Q: The target is ribosomal silencing factor RsfS, with this sequence: MQNEELVQLAVAALEDMKAKDITVIDVRGKTSVTDFMVIASGTSSRHVKSLADNVLEKVKEQGVRPIGSEGLDSGEWALLDLGDVVVHAMQVATRQFYDLERLWQGAEQSRAQHGGTQGYEPPDFDKE

The starting minibinder is: SLSIAERVFLMLGQIAYLIYRGLPLSKDEKFDAIVAEVEPIMRFFGASDRSRRRFERLVRRLIQ

Structure prediction before any mutation:
């Protein structure tokens, strides 16, 4: 499955369970870990867990094998590793506190001020 | 080999590196700043000492 199709599938699964404020961030060229981050808010631990469970169910139905997951038991911040996509399902307050989008905005601002990330290629940390 | 949480720490470290790479800071100051960005997230997920040391080692490689 192409990574854009995987993003659309994850977003649709989040929308299906009424996730709030779904944001897709293209991290290609900034990290070697994944291609996209999908961030979505839930209103409770149960809602966050249902968001994450539905993403896992829908991607499996399409033959995608999730690599792993973290944080499902607490339902405060669930991480789903789909390979080319990492999904963050978070309670609203948790998302506001950790403010992952600020990092992306800061990196984009640094690129604009310094003529971009000229010649930068993120190292492959999957090998050691 | 890396857990999903460790992969997320690395991703955030690589992103944070882009913020600081062009600033007039020493290598130690950049290291401290990048670690400070990711530290609350590592604490939230209960990162082990091993996971934390692994993250710090990879940040040093980014900065060199």
């Amino acid at each position: 499955m192409q990574n854009e199709e995987l993003v659309q599938l994850a977003v649709a699964a989040l929308e299906d369970m009424k996730a709030k404020d779904i944001t897709v961030i293209d991290v290609r060229g900034k990290t070697s870990v994944t291609d996209f981050m999908v961030i979505a808010s839930g209103t409770s631990s149960r809602h966050v867990k249902s968001l994450a469970d539905n993403v896992l169910e829908k991607v499996k139905e399409q033959g995608v094998r999730p690599i792993g997951s973290e944080g499902l038991d607490s339902g405060e911040w669930a991480l789903l590793d789909l390979g080319d996509v990492v999904v963050h399902a978070m309670q609203v307050a948790t998302r506001q506190f950790y403010d992952l989008e600020r990092l992306w905005q800061g990196a984009e601002q640094s690129r604009a001020q310094h003529g971009g990330t000229q010649g930068y290629e993120p190292p492959d940390f999957d090998k050691e | 080999s890396l857990s999903i949480a460790e992969r997320v720490f690395l991703m955030l470290g690589q992103i944070a590196y882009l913020i600081y790479r062009g600033l007039p800071l020493s290598k130690d100051e950049k290291f401290d700043a990048i670690v400070a960005e990711v530290e609350p997230i590592m604490r939230f997920f209960g990162a082990s000492d091993r996971s934390r040391r692994r993250f710090e080692r990879l940040v040093r490689r980014l900065i060199q």

A: All structures and outcomes here are computational predictions, judged at the binding interface rather than measured.

Q: What happens when the binder's Leu12, in helix 1, changes to His?

A: The design ranks worse, so Leu stays. Both side chains rest against the target's Leu100 and Leu103, so the contacts alone don't explain it. A polar ring may be costly among leucines when it finds no hydrogen-bond partner.

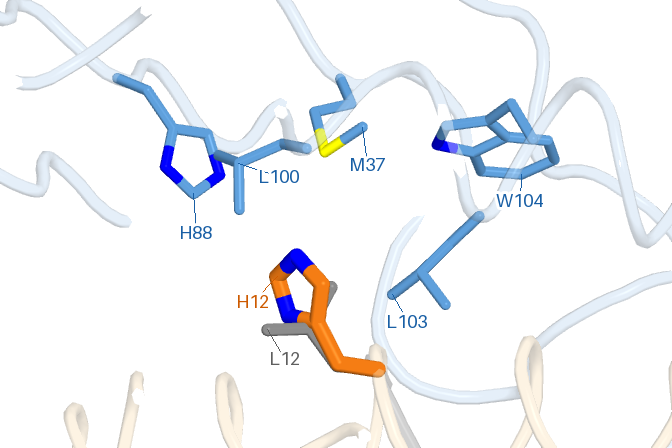
Leu12 to His near the target's Leu100 and Leu103, with the old side chain gray, the new one orange and target residues blue. Here and below, any dashes link polar atoms that lie close in one sampled model; some don't hold up in repeat predictions, and the text doesn't count them.

Q: What about Ala5 to Lys, in the same helix?

A: It ranks better and becomes the best design so far. Ala only grazes the target's Glu70 and Leu79, while the longer Lys lies against Glu70, where a positive charge plausibly suits the acidic surface. The binder's Leu2 and Arg7 also gain contact with the target's Asp126.

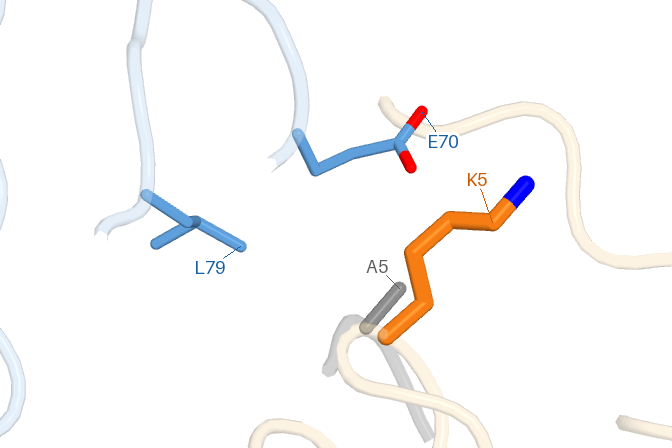
Ala5 to Lys, with the target's Glu70 and Leu79.

Q: With Lys5 kept, what does Leu62 to Met do in helix 3?

A: It is predicted to be harmless, but is not adopted. Leu touches the target's Pro123 and Phe125, and Met keeps only Phe125, which suggests some tolerance along this loop.

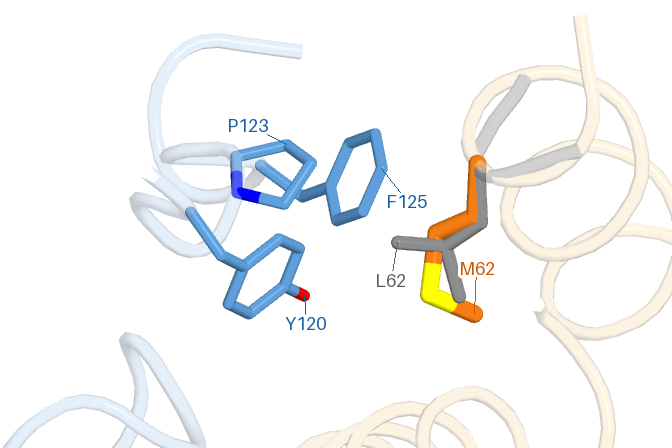
Leu62 to Met, with the target's Tyr120, Pro123 and Phe125.

Q: And Phe44 to Leu, in helix 2?

A: This is a poorer predicted binder, so Phe remains. Its ring spans the target's Glu76, Trp77 and Tyr98, whereas Leu loses Glu76. A broad, flat side chain probably covers this aromatic patch better.

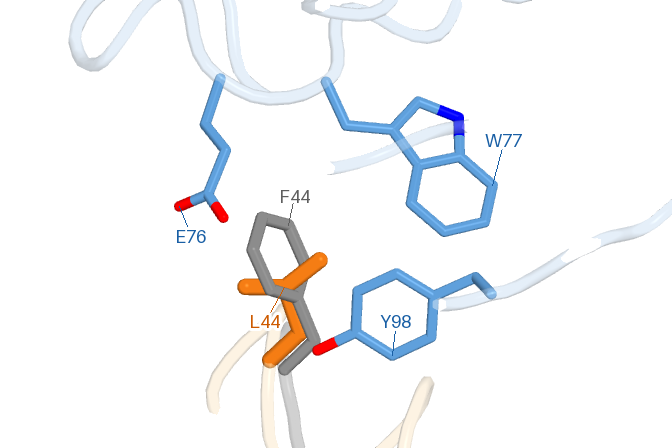
Phe44 to Leu, with the target's Glu76, Trp77 and Tyr98.

Q: How does Ile4 to Thr fare, near the start of helix 1?

A: The design is expected to be a stronger binder and is now the best so far. Ile contacts the target's Ser69, Leu79 and Asp81. Thr gives up Leu79, adds Gly68 and Glu70, and hydrogen-bonds to the Gly68 backbone. A small hydroxyl side chain seems to suit this largely polar strand surface.

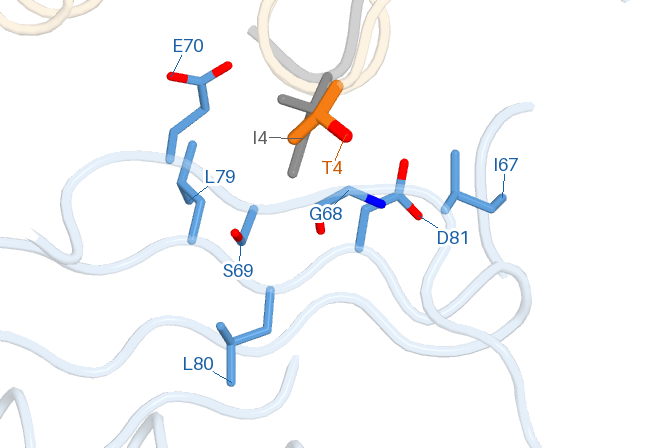
Ile4 to Thr, with target residues including Gly68, Ser69, Glu70 and Asp81.

Q: With Thr4 and Lys5 in place, what about Ile15 to Arg, in helix 1?

A: It ranks worse and is dropped. Arg keeps Ile's contact with the target's Leu103, hydrogen-bonds to that residue's backbone and reaches Trp104 and Ala107. However, the binder's Leu12 loses Leu103, and its Leu2 and Arg7 lose packing against Asp126. Those losses, and a charge with no salt bridge, may outweigh the gains.

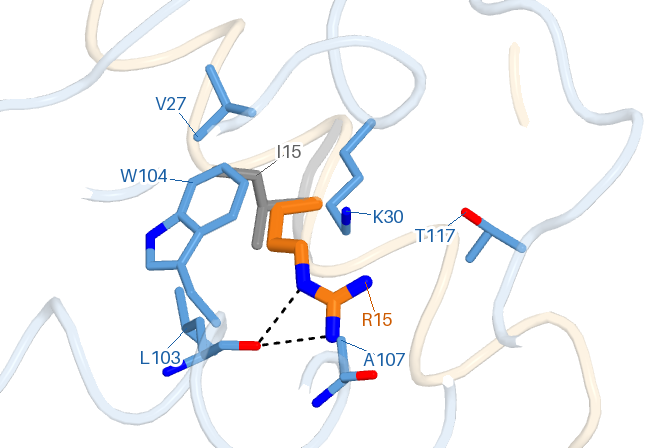
Ile15 to Arg, with target residues including Leu103, Trp104 and Ala107.

Q: Suppose Ser1 to His, Arg21 to Met and Phe45 to Arg come together?

A: The combination is predicted to be harmful and is not kept. Position 1 skims the target's Asp126 either way. Met21, in helix 1, stays against Tyr120 but loses Arg's hydrogen bond to the Gly116 backbone. Arg45, in helix 2, loses Glu70 and bonds to the Trp77 backbone, placing a charge against Trp77 and Leu79. That could be unfavorable, but no substitution is isolated.

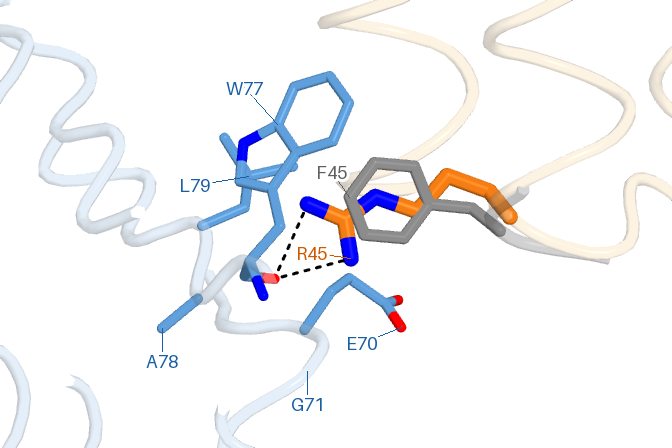
Phe45 to Arg, with target residues including Glu70, Trp77 and Leu79.

Q: What does Leu10 to Phe do, in helix 1?

A: The ranking is about the same, and Leu stays. Leu touches the target's Val33 and Phe125, while Phe meets only Phe125, so the larger ring brings no evident advantage.

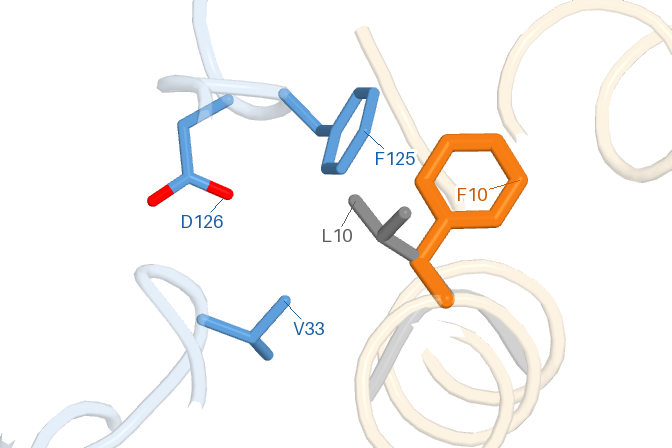
Leu10 to Phe, with the target's Val33, Phe125 and Asp126.

Q: And Lys5 to Ile, Ala16 to Phe and Ile19 to Val, all in helix 1?

A: The design ranks far worse and is discarded. Ile5 still meets the target's Glu70, but without a positive charge. Phe16 presses against Leu103, which Ala hardly reaches. Val19 keeps Ala107 but loses Leu103, Gly106 and a backbone hydrogen bond to Ser110. The binder's Leu12 also loses Leu100 and Leu103, perhaps through crowding by Phe16, though the effects cannot be separated.

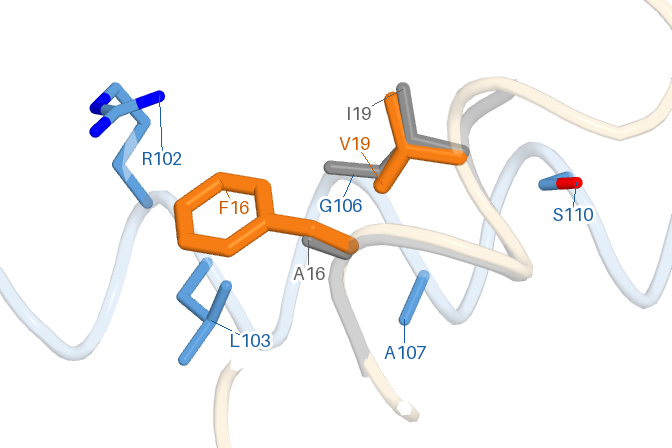
Ile19 to Val and Ala16 to Phe, with target residues including Leu103, Gly106, Ala107 and Ser110.

Q: What about Glu37 to Tyr, in helix 2?

A: It is predicted to be neutral, so Glu stays. Both lean on the target's Leu103. Elsewhere, the binder's Thr4 gains a hydrogen bond to the target's Asp81 and its Leu12 loses Leu100, changes that may offset each other.

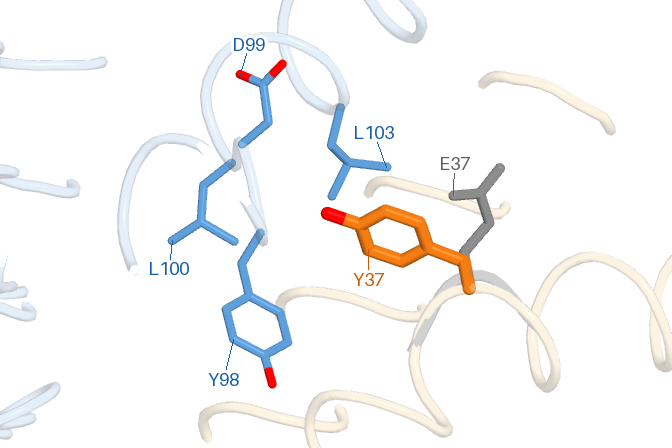
Glu37 to Tyr, with target residues including Leu100 and Leu103.

Q: How do Leu10 to Glu, Met11 to Phe and Arg61 to Phe do together?

A: This is expected to be a weaker binder and is set aside. Glu10 trades the target's Phe125 for Pro122 and puts a charge beside Val33. Phe11 adds Val27 and Thr34 to Met's contacts with Thr31, Val33 and Met37. Phe61, in helix 3, exchanges Phe125 and a salt bridge with Glu128 for Tyr120, Pro122 and Pro123. The binder's Arg7 loses its salt bridge to Asp126, while its Arg54 gains one. No single cause can be picked out.

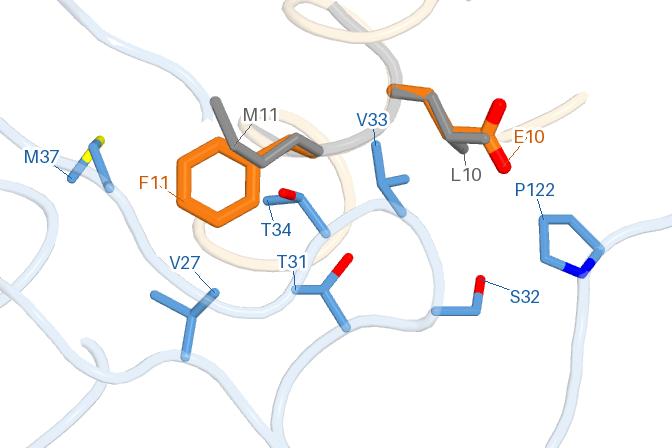
Met11 to Phe and Leu10 to Glu, with target residues including Thr31, Val33, Met37 and Pro122.

Q: What if Leu12 to His, Gln14 to Glu and Ile15 to Arg are combined in helix 1?

A: The design ranks better and becomes the best so far, although His12 and Arg15 each rank worse alone. His12 now leaves the target's Leu100, keeps Leu103 and hydrogen-bonds to Trp104. Glu14 retains Gln's hydrogen bonds to Thr31 and Ser32, and swaps one to the Pro123 backbone for one to Tyr120. Arg15 bonds to the backbones of Leu103 and Gly106 and forms a salt bridge with Glu108, despite the like charge of Lys30 nearby. The polar groups seem to find partners they lacked alone. Glu14 is not tested by itself, so the credit belongs to the set.

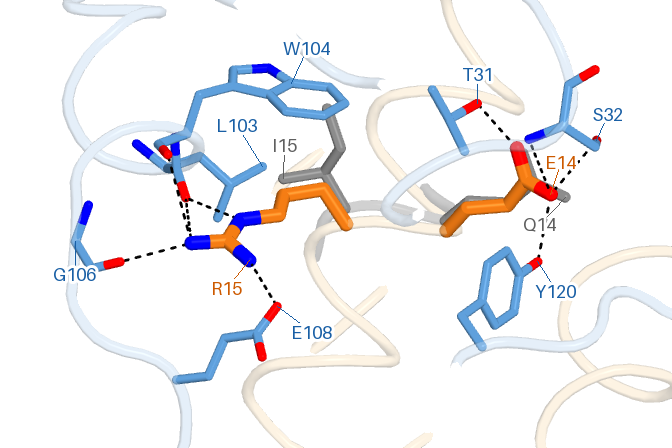
Gln14 to Glu and Ile15 to Arg, with target residues including Thr31, Ser32, Glu108 and Tyr120.

Q: With that set carried forward, what does Glu37 to Arg do?

A: It ranks about level and is not adopted. Glu's salt bridge with the target's Arg102 gives way to hydrogen bonds with the backbones of Tyr98 and Asp99, while contact with Leu103 persists. The position appears to accept either charge.

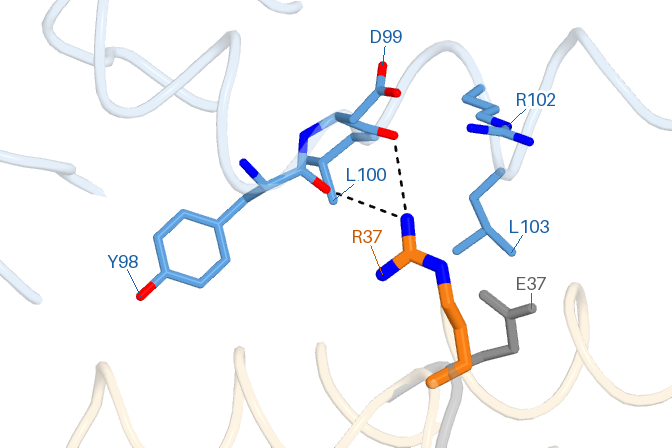
Glu37 to Arg, with target residues including Tyr98, Asp99, Arg102 and Leu103.

Q: And Phe45 to Glu?

A: This is a far poorer predicted binder, so Phe stays. The complex cannot be modelled reliably, leaving the new contacts unknown. Phe lies against the target's Glu70, Trp77 and Leu79, and a carboxylate there would probably lose hydrophobic packing and repel Glu70.

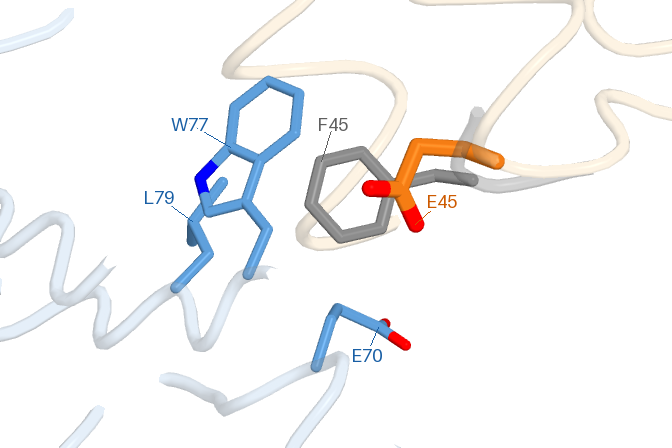
Phe45 to Glu, with the target's Glu70, Trp77 and Leu79.

Q: What about Tyr17 to His, in helix 1?

A: The substitution is predicted to be harmless, though Tyr is retained. Tyr rests against the target's Tyr120, which His only brushes, and the binder's Arg21 loses a hydrogen bond to the target's Gly119 backbone. These contacts seem to matter little.

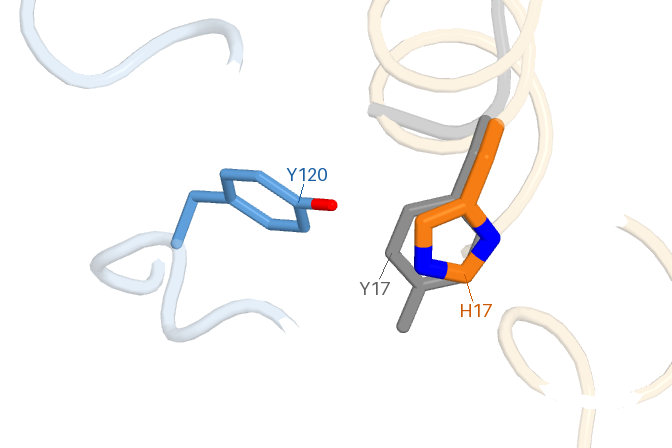
Tyr17 to His, with the target's Tyr120.

Q: How does Arg61 to His fare?

A: The ranking hardly moves, and Arg stays. Its hydrogen bonds to the backbones of the target's Asp124 and Lys127 are replaced by His lying against Pro123 and Phe125, apparently an even trade.

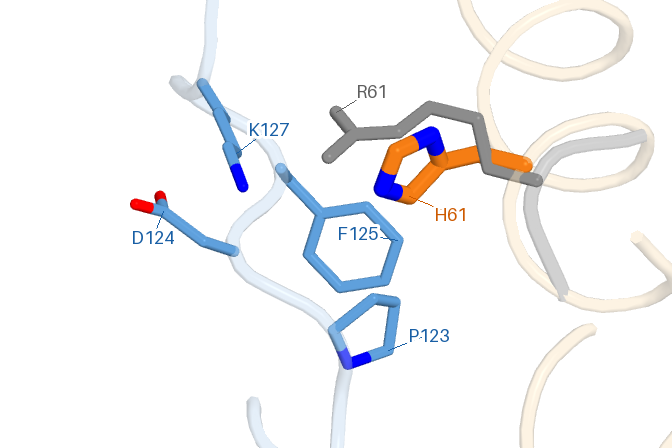
Arg61 to His, with the target's Pro123, Asp124, Phe125 and Lys127.

Q: And Arg7 to Asn, Glu14 to Asn and Leu58 to Ile together?

A: The design ranks far worse and is dropped, with no dependable model of how it docks. Before the change, Arg7 forms a salt bridge with the target's Asp81 and bonds to the backbones of Val33 and Gly83. Glu14 bonds to Thr31, Ser32 and Tyr120, and Leu58, in helix 3, touches Phe125. The shorter Asn side chains may fall short of those partners, but the blame cannot be assigned.

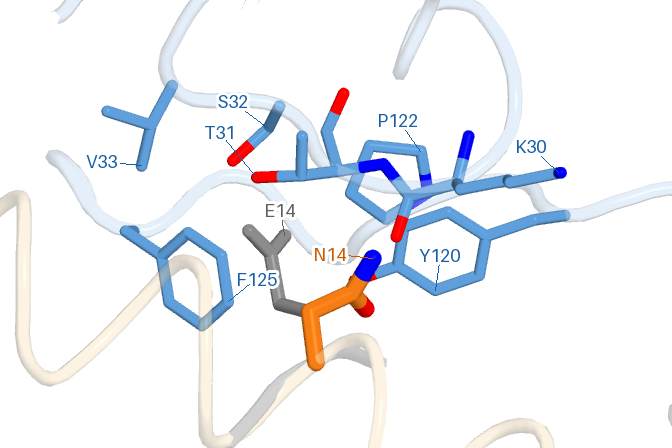
Glu14 to Asn, laid onto the earlier design's pose, with target residues including Thr31, Ser32 and Tyr120.

Q: Which design is best overall?

A: It carries Ile4 to Thr, Ala5 to Lys, Leu12 to His, Gln14 to Glu and Ile15 to Arg. It ranks far better than the start, and its interface is predicted with confidence.

Its sequence is: SLSTKERVFLMHGERAYLIYRGLPLSKDEKFDAIVAEVEPIMRFFGASDRSRRRFERLVRRLIQ

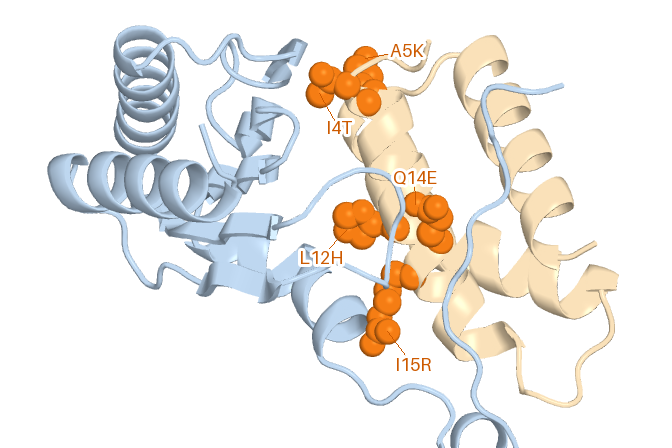
The final complex, with the target pale blue, the binder pale orange and side chains that differ from the start as orange spheres.

Q: What does this target want from a binder?

A: The predictions favor aromatic rings at binder positions 44 and 45, covering the target's Trp77, Tyr98 and Leu79. In helix 1, they favor a small hydroxyl at 4 near the target's Gly68 and Asp81, and Lys at 5 beside Glu70. His12, Glu14 and Arg15 are favored as a set, reaching the target's Trp104, Thr31, Ser32, Tyr120 and Glu108. Arg7 against Asp81 and Met11 against Val33 also sit in the modelled interface, though neither is tested alone.

Binder positions 10, 17, 37, 61 and 62 tolerate the single substitutions tried. The predictions argue against Leu at 44, a charge at 45 (most clearly a negative one), and His12 or Arg15 introduced alone.